Scientist: The target is an ArsR family transcriptional regulator from Candidatus Woesearchaeota archaeon, possibly one domain of it, and the binder is a nanobody. Both are numbered sequentially along the chain.

Target sequence: MKIKNIIVEIKPLKDVLKEAAGVMEEIKKGRPVKPKEGLSFGSVESFREFFTPRRIELLKVIKHKQPGSIYKLAKLTNRDFKSVAVDINILEKYGLIDTKKVSVNGGYKIKPVFDCDKLRVDIAM

Starting nanobody: QVQLVESGGGLVQAEGSLRLSCLVSGDVDSSNAMGWYRQAPGKQREFVARIYAGGLTRYADSVRGRFTISKDNSKKTLYLQMGSLQPEDTAVYYCRLSSLGEYWGQGTQVTVSS

Every structure and every binding outcome we discuss is a model's prediction, not a laboratory measurement. First mutation: G55->N, in the binder's CDR2. True or false: relative to the starting design, it would favor binding to the target?

Colleague: True, by prediction; N55 is carried forward. The contacts don't explain why. G55 only grazes the target's K36, and N55 does the same. Nearby, the binder's T57 even loses its side-chain H-bond to K36's backbone, though its backbone pairing with K36 remains. Asparagine is less flexible than glycine, which may steady the loop, but that is a guess.

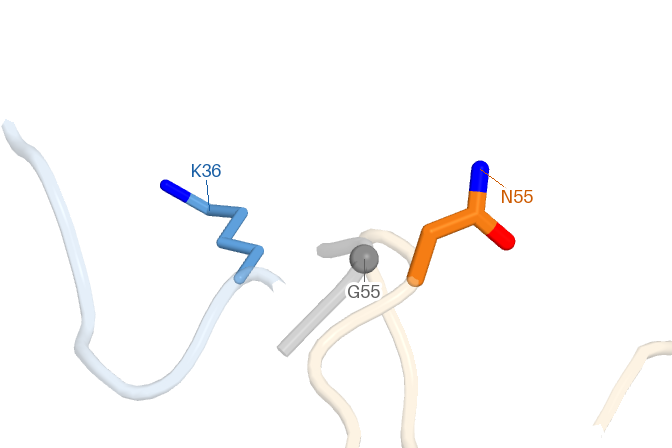
G55->N in close-up beside the target's K36, with the old side chain in gray, the new one in orange and the target in blue. Each close-up shows one of several predicted models, with close polar atoms joined by dashes; the description keeps to bonds found in a majority of the models.

Scientist: Next is S99->A, in CDR3, on top of N55. How should it be ranked against the best design so far in binding the target?

Colleague: Level with it, in the model's estimate, so S99 stays. Serine touches the target's E92 only lightly, and alanine does too. The mutation removes one hydroxyl, which was making no listed H-bond to the target, so there was probably little to lose.

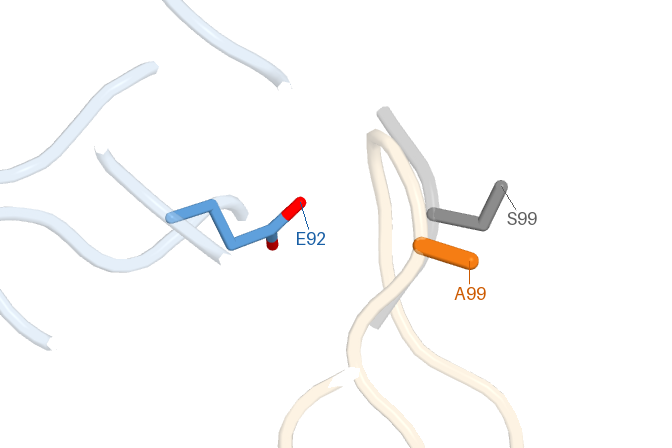
S99->A in close-up, with the target's E92.

Scientist: Back in CDR2, L56->I swaps one greasy side chain for another of the same size. Does it hurt or help binding to the target?

Colleague: It is predicted to help, and I56 is carried forward with N55. Leucine packs against the target's E37 and G38; isoleucine keeps both and reaches L39 as well. The binder's R58 also gains packing on G95. The likely reason is the added greasy contact with L39.

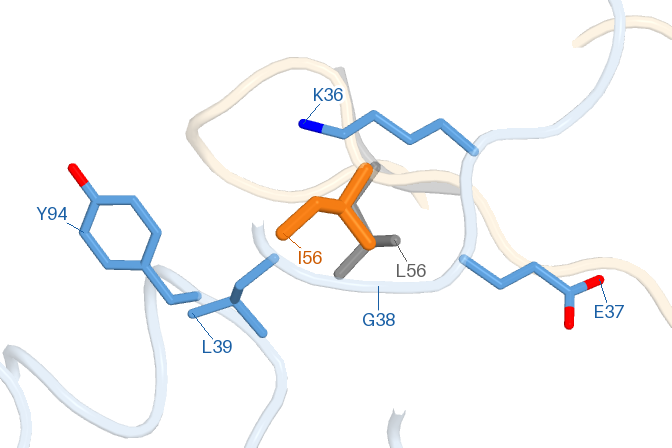
L56->I in close-up, with the target's K36, E37, G38, L39 and Y94.

Scientist: Y52->V, also in CDR2, replaces an aromatic ring with a small greasy side chain. True or false: it would favor binding over the best design so far?

Colleague: False; it is predicted to disfavor binding, and by a large margin, so Y52 stays. The tyrosine packs on the target's K93, Y94 and G95, while valine keeps only Y94 and G95. Around it, R58 loses its packing on G95 and its H-bond to G95's backbone, and E102 loses a side-chain H-bond to K101's backbone. I56 gains K36, which doesn't make up for it. Valine is probably too small to fill the ring's place.

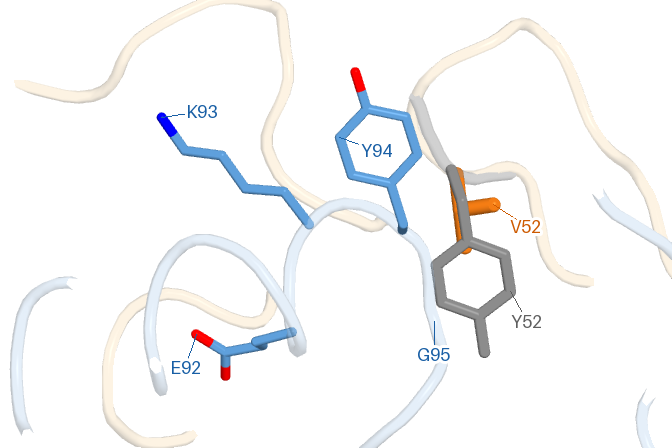
Y52->V in close-up, with the target's E92, K93, Y94 and G95.

Scientist: E102->Q, in CDR3, keeps the side chain's size but drops its negative charge. Where does it rank against the best design so far?

Colleague: Far below it, on the predictions, so E102 stays. Both side chains pack on the target's K100 and H-bond to K101's backbone. With glutamine, though, residue 102's own backbone H-bond to K101 is gone, and the binder's L100 no longer packs on I88. The lost charge is a likely culprit, since a negative side chain suits a spot beside two lysines.

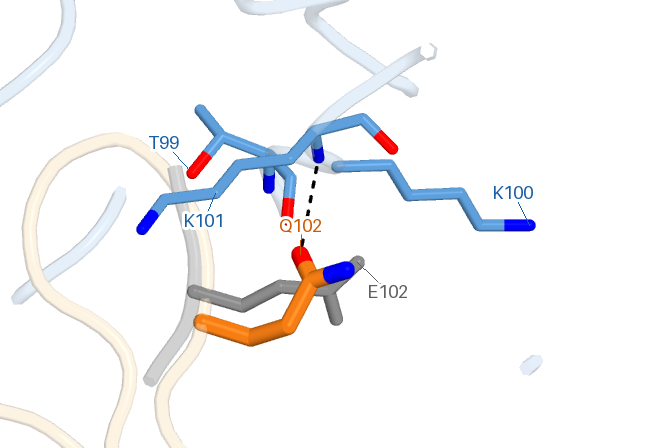
E102->Q in close-up, with the target's T99, K100 and K101.

Scientist: Y52 again, this time to serine: Y52->S. Does that small polar side chain hurt or help binding to the target?

Colleague: It hurts, and the predicted loss is large; Y52 stays. Serine packs only on the target's Y94, giving up K93 and G95. R58 loses its contacts with I3 and G95, while R50 picks up an H-bond to G95's backbone. As with valine, the missing bulk of the ring is the probable reason.

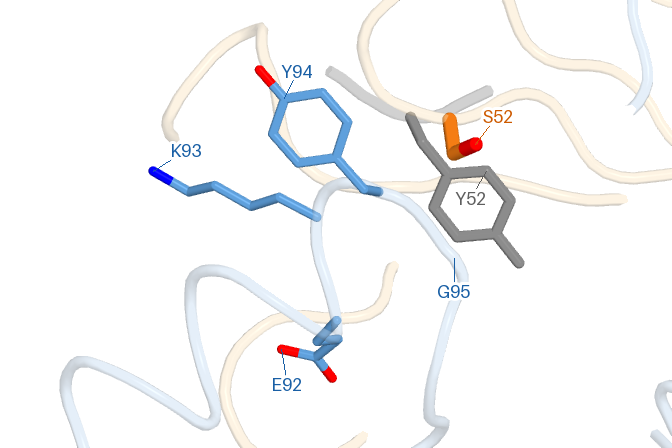
Y52->S in close-up, with the target's E92, K93, Y94 and G95.

Scientist: S99->A returns, now in a design that has I56 as well as N55. True or false: it would favor binding here?

Colleague: False; binding is predicted to be unaffected, and S99 stays. Either side chain just brushes the target's E92. The change at position 56 hasn't made the serine hydroxyl any more important.

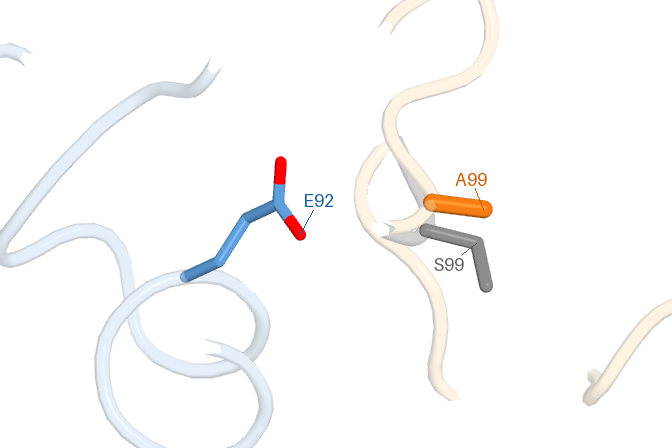
S99->A in close-up on the design with N55 and I56, with the target's E92.

Scientist: N32->Y puts a large aromatic side chain in CDR1. How does it rank against the best design so far?

Colleague: About level, according to the model, so N32 stays. The asparagine has only light contact with the target's N89 and K93, and the tyrosine makes no steady contact at all. Nearby, S98 trades packing on E92 for an H-bond to it. A ring probably adds little where it finds nothing to rest on.

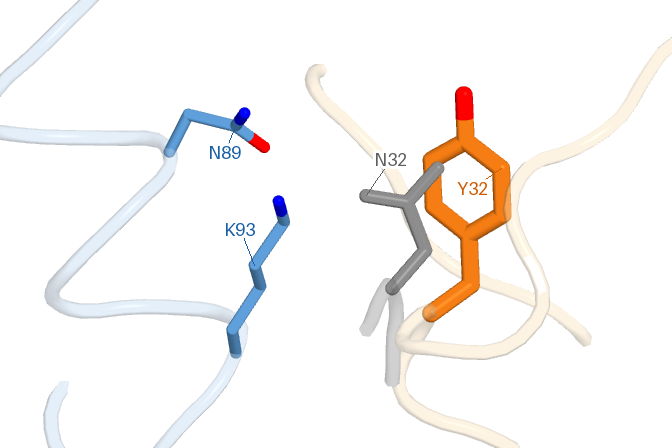
N32->Y in close-up, with the target's N89 and K93.

Scientist: I56->H, in CDR2, exchanges a greasy side chain for a polar ring. Hurt or help?

Colleague: It is predicted to hurt, so I56 stays. That is despite more contacts: histidine still packs on the target's E37, G38 and L39, adds K36 and Y94, and H-bonds to Y94's backbone. Against that, R58 loses its packing on G95 and E102 its side-chain H-bond to K101's backbone. A polar side chain is probably a poorer partner for L39 than a greasy one.

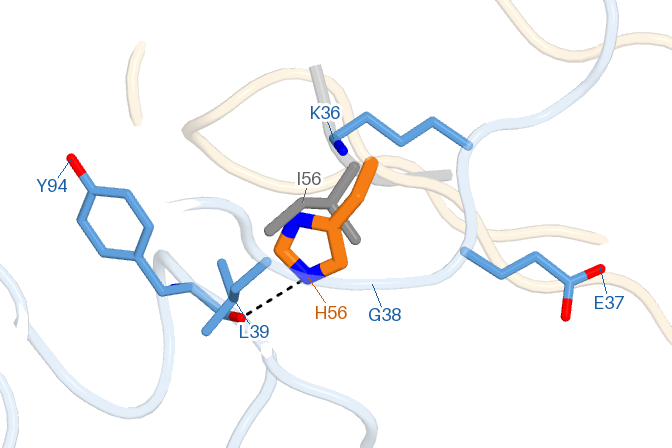
I56->H in close-up, with the target's K36, E37, G38, L39 and Y94.

Scientist: In CDR3, G101->Q adds a long polar side chain where there was none. True or false: it would favor binding to the target?

Colleague: False; the prediction is weaker binding, and G101 stays. Glycine's backbone H-bond to the target's T99 disappears, and glutamine only grazes I110. R96 loses its salt bridge with D98, and A53 its packing on K93. Y52 gains an H-bond to D98, R50 packs on D98, and S98 swaps packing on E92 for an H-bond. Losing the charge pair and the backbone bond probably outweighs those gains.

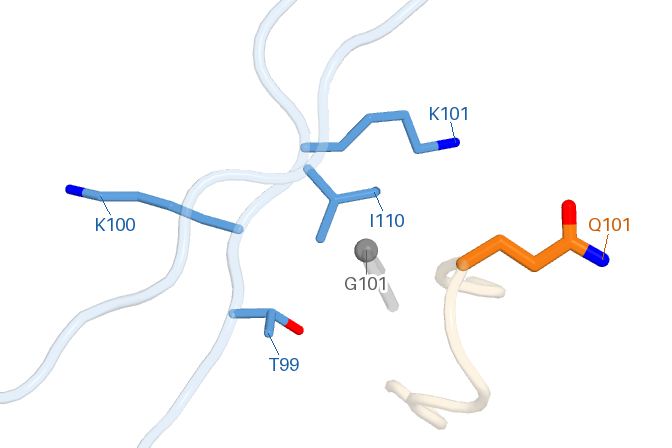
G101->Q in close-up, with the target's T99, K100, K101 and I110.

Scientist: S98->N, also in CDR3, offers a longer polar side chain. How should it be ranked?

Colleague: Level with the best design so far, as modelled, so S98 stays. Serine packs on the target's E92. Asparagine keeps that and adds H-bonds to E92, D98 and T99, including T99's backbone. So many new bonds might be expected to show a benefit. Perhaps they only replace bonds to water, which would leave little net gain.

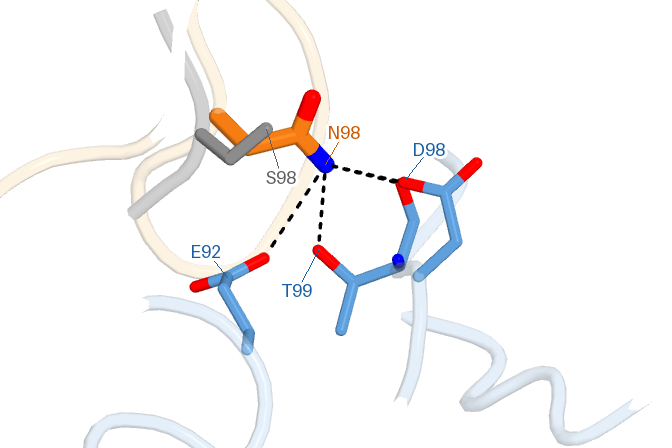
S98->N in close-up, with the target's E92, D98 and T99.

Scientist: Y52->F keeps the ring and removes only its hydroxyl. Does it hurt or help binding to the target?

Colleague: It helps, by prediction, and F52 is carried forward with N55 and I56. Phenylalanine still packs on the target's Y94 and G95, but no longer on K93, and E102 loses its side-chain H-bond to K101's backbone. Set beside valine and serine, this suggests that the aromatic ring matters here and the hydroxyl doesn't.

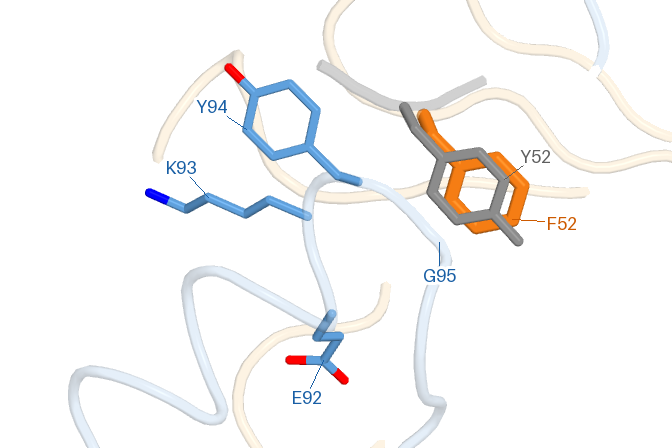
Y52->F in close-up, with the target's E92, K93, Y94 and G95.

Scientist: R50->P, at the start of CDR2, replaces a long positive side chain with a rigid, uncharged one. True or false: it would favor binding?

Colleague: False; it is predicted to disfavor binding strongly, and R50 stays. The arginine forms a salt bridge with the target's D98. For the proline variant, the model can't settle on a reliable bound structure, so its new contacts are unknown. The lost charge pair is a reasonable suspect, though proline may also disturb the binder's own backbone.

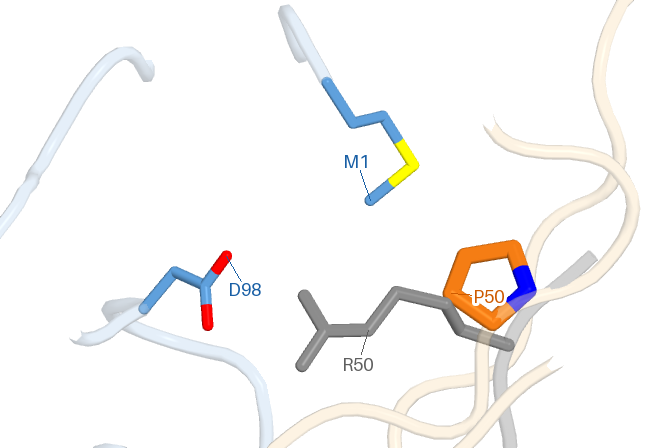
R50->P in close-up, the variant laid onto the earlier design's pose, with the target's M1 and D98.

Scientist: Position 101 again, with a shorter polar side chain: G101->N. Where does it rank?

Colleague: Level with the best design so far, the model suggests, so G101 stays. Unlike glutamine, asparagine keeps the backbone H-bond to the target's T99. It also H-bonds to Y108 and packs on I110. S98 gains an H-bond to E92, while E102 now packs on K101 and bonds to its backbone through the side chain instead of its own backbone. Keeping the T99 bond may be why this smaller side chain is tolerated.

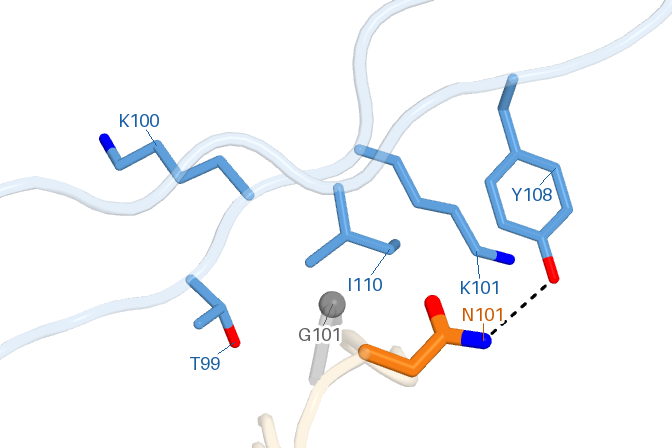
G101->N in close-up, with the target's T99, K100, K101, Y108 and I110.

Scientist: A33->V, in CDR1, makes a small greasy side chain bulkier. Hurt or help?

Colleague: It hurts, with a large predicted drop, so A33 stays. The contacts don't account for it. Alanine only skims the target's E92, whereas valine packs on both E92 and K93. Elsewhere, R64 gains P35, S70 gains I27, and S98 gains an H-bond to E92; the one listed loss is E102's packing on K100.

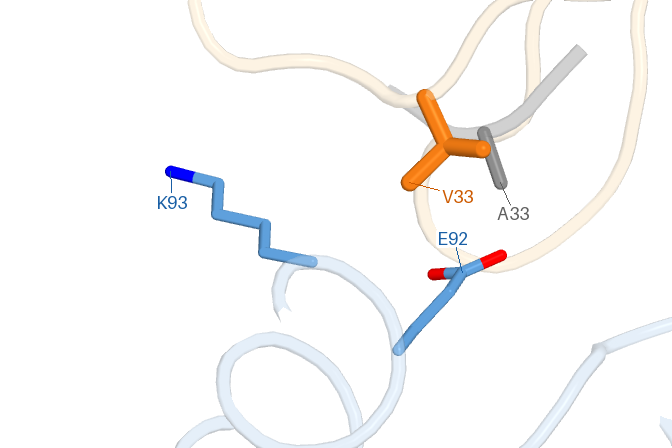
A33->V in close-up, with the target's E92 and K93.

Scientist: S99->A once more, now with F52 in place. True or false: it would favor binding?

Colleague: False; no effect on binding is expected, and S99 stays. The contact with the target's E92 is as faint as before. Across three backgrounds, the hydroxyl appears dispensable.

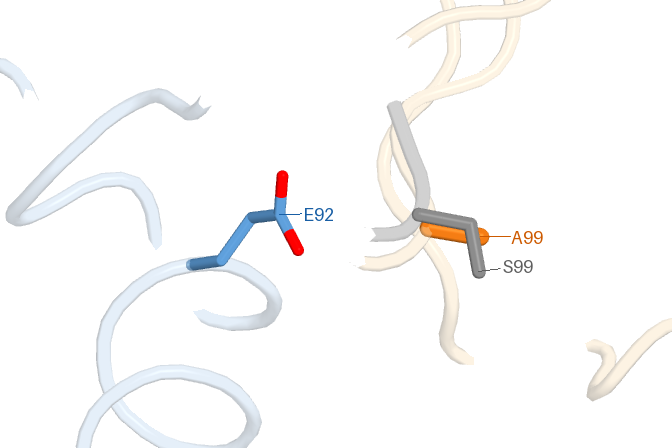
S99->A in close-up on the design with N55, I56 and F52, with the target's E92.

Scientist: A33->P revisits CDR1 with a rigid side chain. How does it rank against the best design so far?

Colleague: Level, in the model's view, so A33 stays. Proline packs on the target's E92 and K93, just as valine does, yet valine fares far worse. Contact with those two residues therefore can't be what separates them, and the listed contacts leave the difference unexplained.

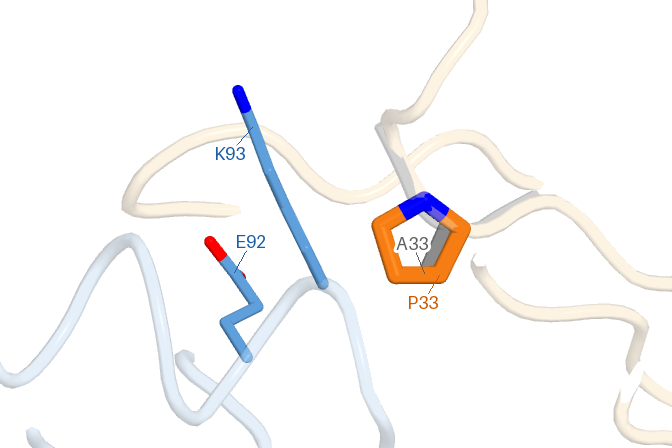
A33->P in close-up, with the target's E92 and K93.

Scientist: E102->D, in CDR3, shortens the side chain but keeps its negative charge. Does it hurt or help binding to the target?

Colleague: Neither, on the predictions, so E102 stays. Aspartate still packs on the target's K100. It bonds to K101's backbone through its side chain, where the glutamate uses its own backbone. Glutamine made those same two contacts and did far worse, so the negative charge probably matters more than the side chain's length.

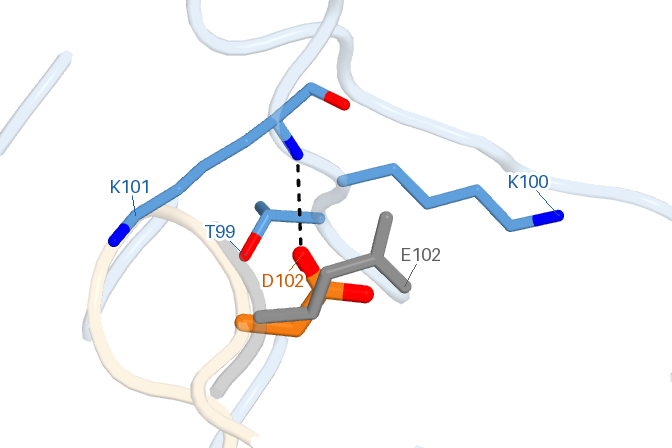
E102->D in close-up, with the target's T99, K100 and K101.

Scientist: S99->T keeps the hydroxyl and adds a methyl group. True or false: it would favor binding to the target?

Colleague: False; binding is predicted to be unaffected, and S99 stays. Threonine lightly touches the target's N89 as well as E92. One more faint contact probably adds too little to matter.

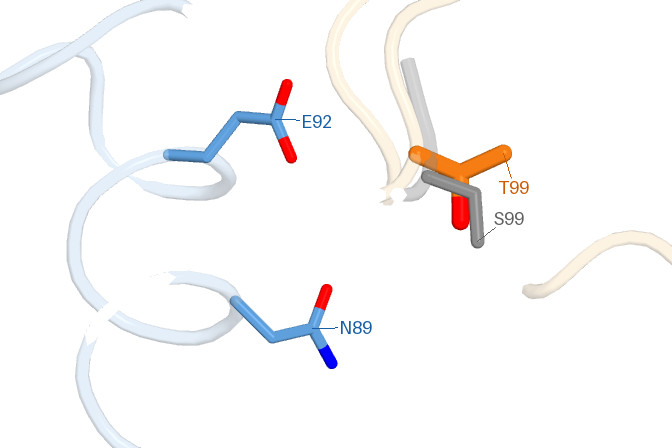
S99->T in close-up, with the target's N89 and E92.

Scientist: So which design is best overall?

Colleague: The one carrying G55->N, L56->I and Y52->F, all in CDR2. It is predicted to bind far better than the starting nanobody.

Best design: QVQLVESGGGLVQAEGSLRLSCLVSGDVDSSNAMGWYRQAPGKQREFVARIFAGNITRYADSVRGRFTISKDNSKKTLYLQMGSLQPEDTAVYYCRLSSLGEYWGQGTQVTVSS

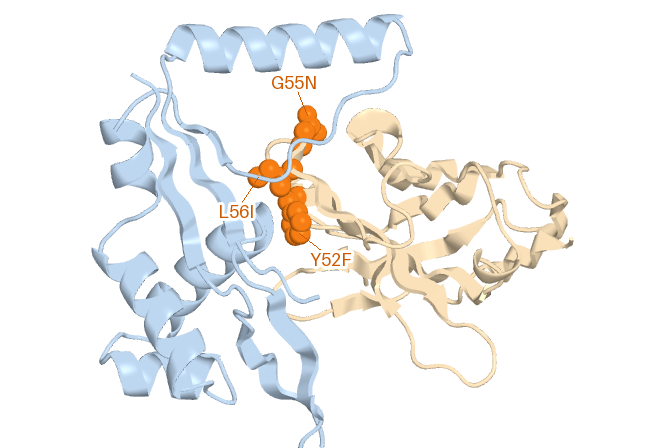
The whole final complex, with the target in pale blue, the binder in pale orange and the side chains that differ from the start as orange spheres.

Scientist: What does this target want from a binder?

Colleague: The predictions favor a greasy, aromatic CDR2 flanked by well-placed charges. Position 52 wants an aromatic ring against the target's Y94 and G95, with phenylalanine preferred to tyrosine; valine and serine are to be avoided. Position 56 wants a greasy side chain near L39, isoleucine over leucine, and not histidine. Asparagine beats glycine at 55, for reasons the contacts don't show.

Charge comes next. Position 102 wants a negative side chain beside K100 and K101: glutamate or aspartate, not glutamine. R50 pairs with D98 and is best kept, though proline is the only replacement tried. R96 also pairs with D98, D29 with K93, and R64 with E37. Those three were never mutated, so keeping them is a sensible default, not a tested rule.

Position 101 should preserve its backbone bond to T99: glycine or asparagine, not glutamine. Position 33 accepts alanine or proline but not valine. Positions 32, 98 and 99 tolerated every mutation tried, so they look like poor places to seek gains. And a longer list of contacts is no guarantee: I56->H gained several and was still predicted to bind less well.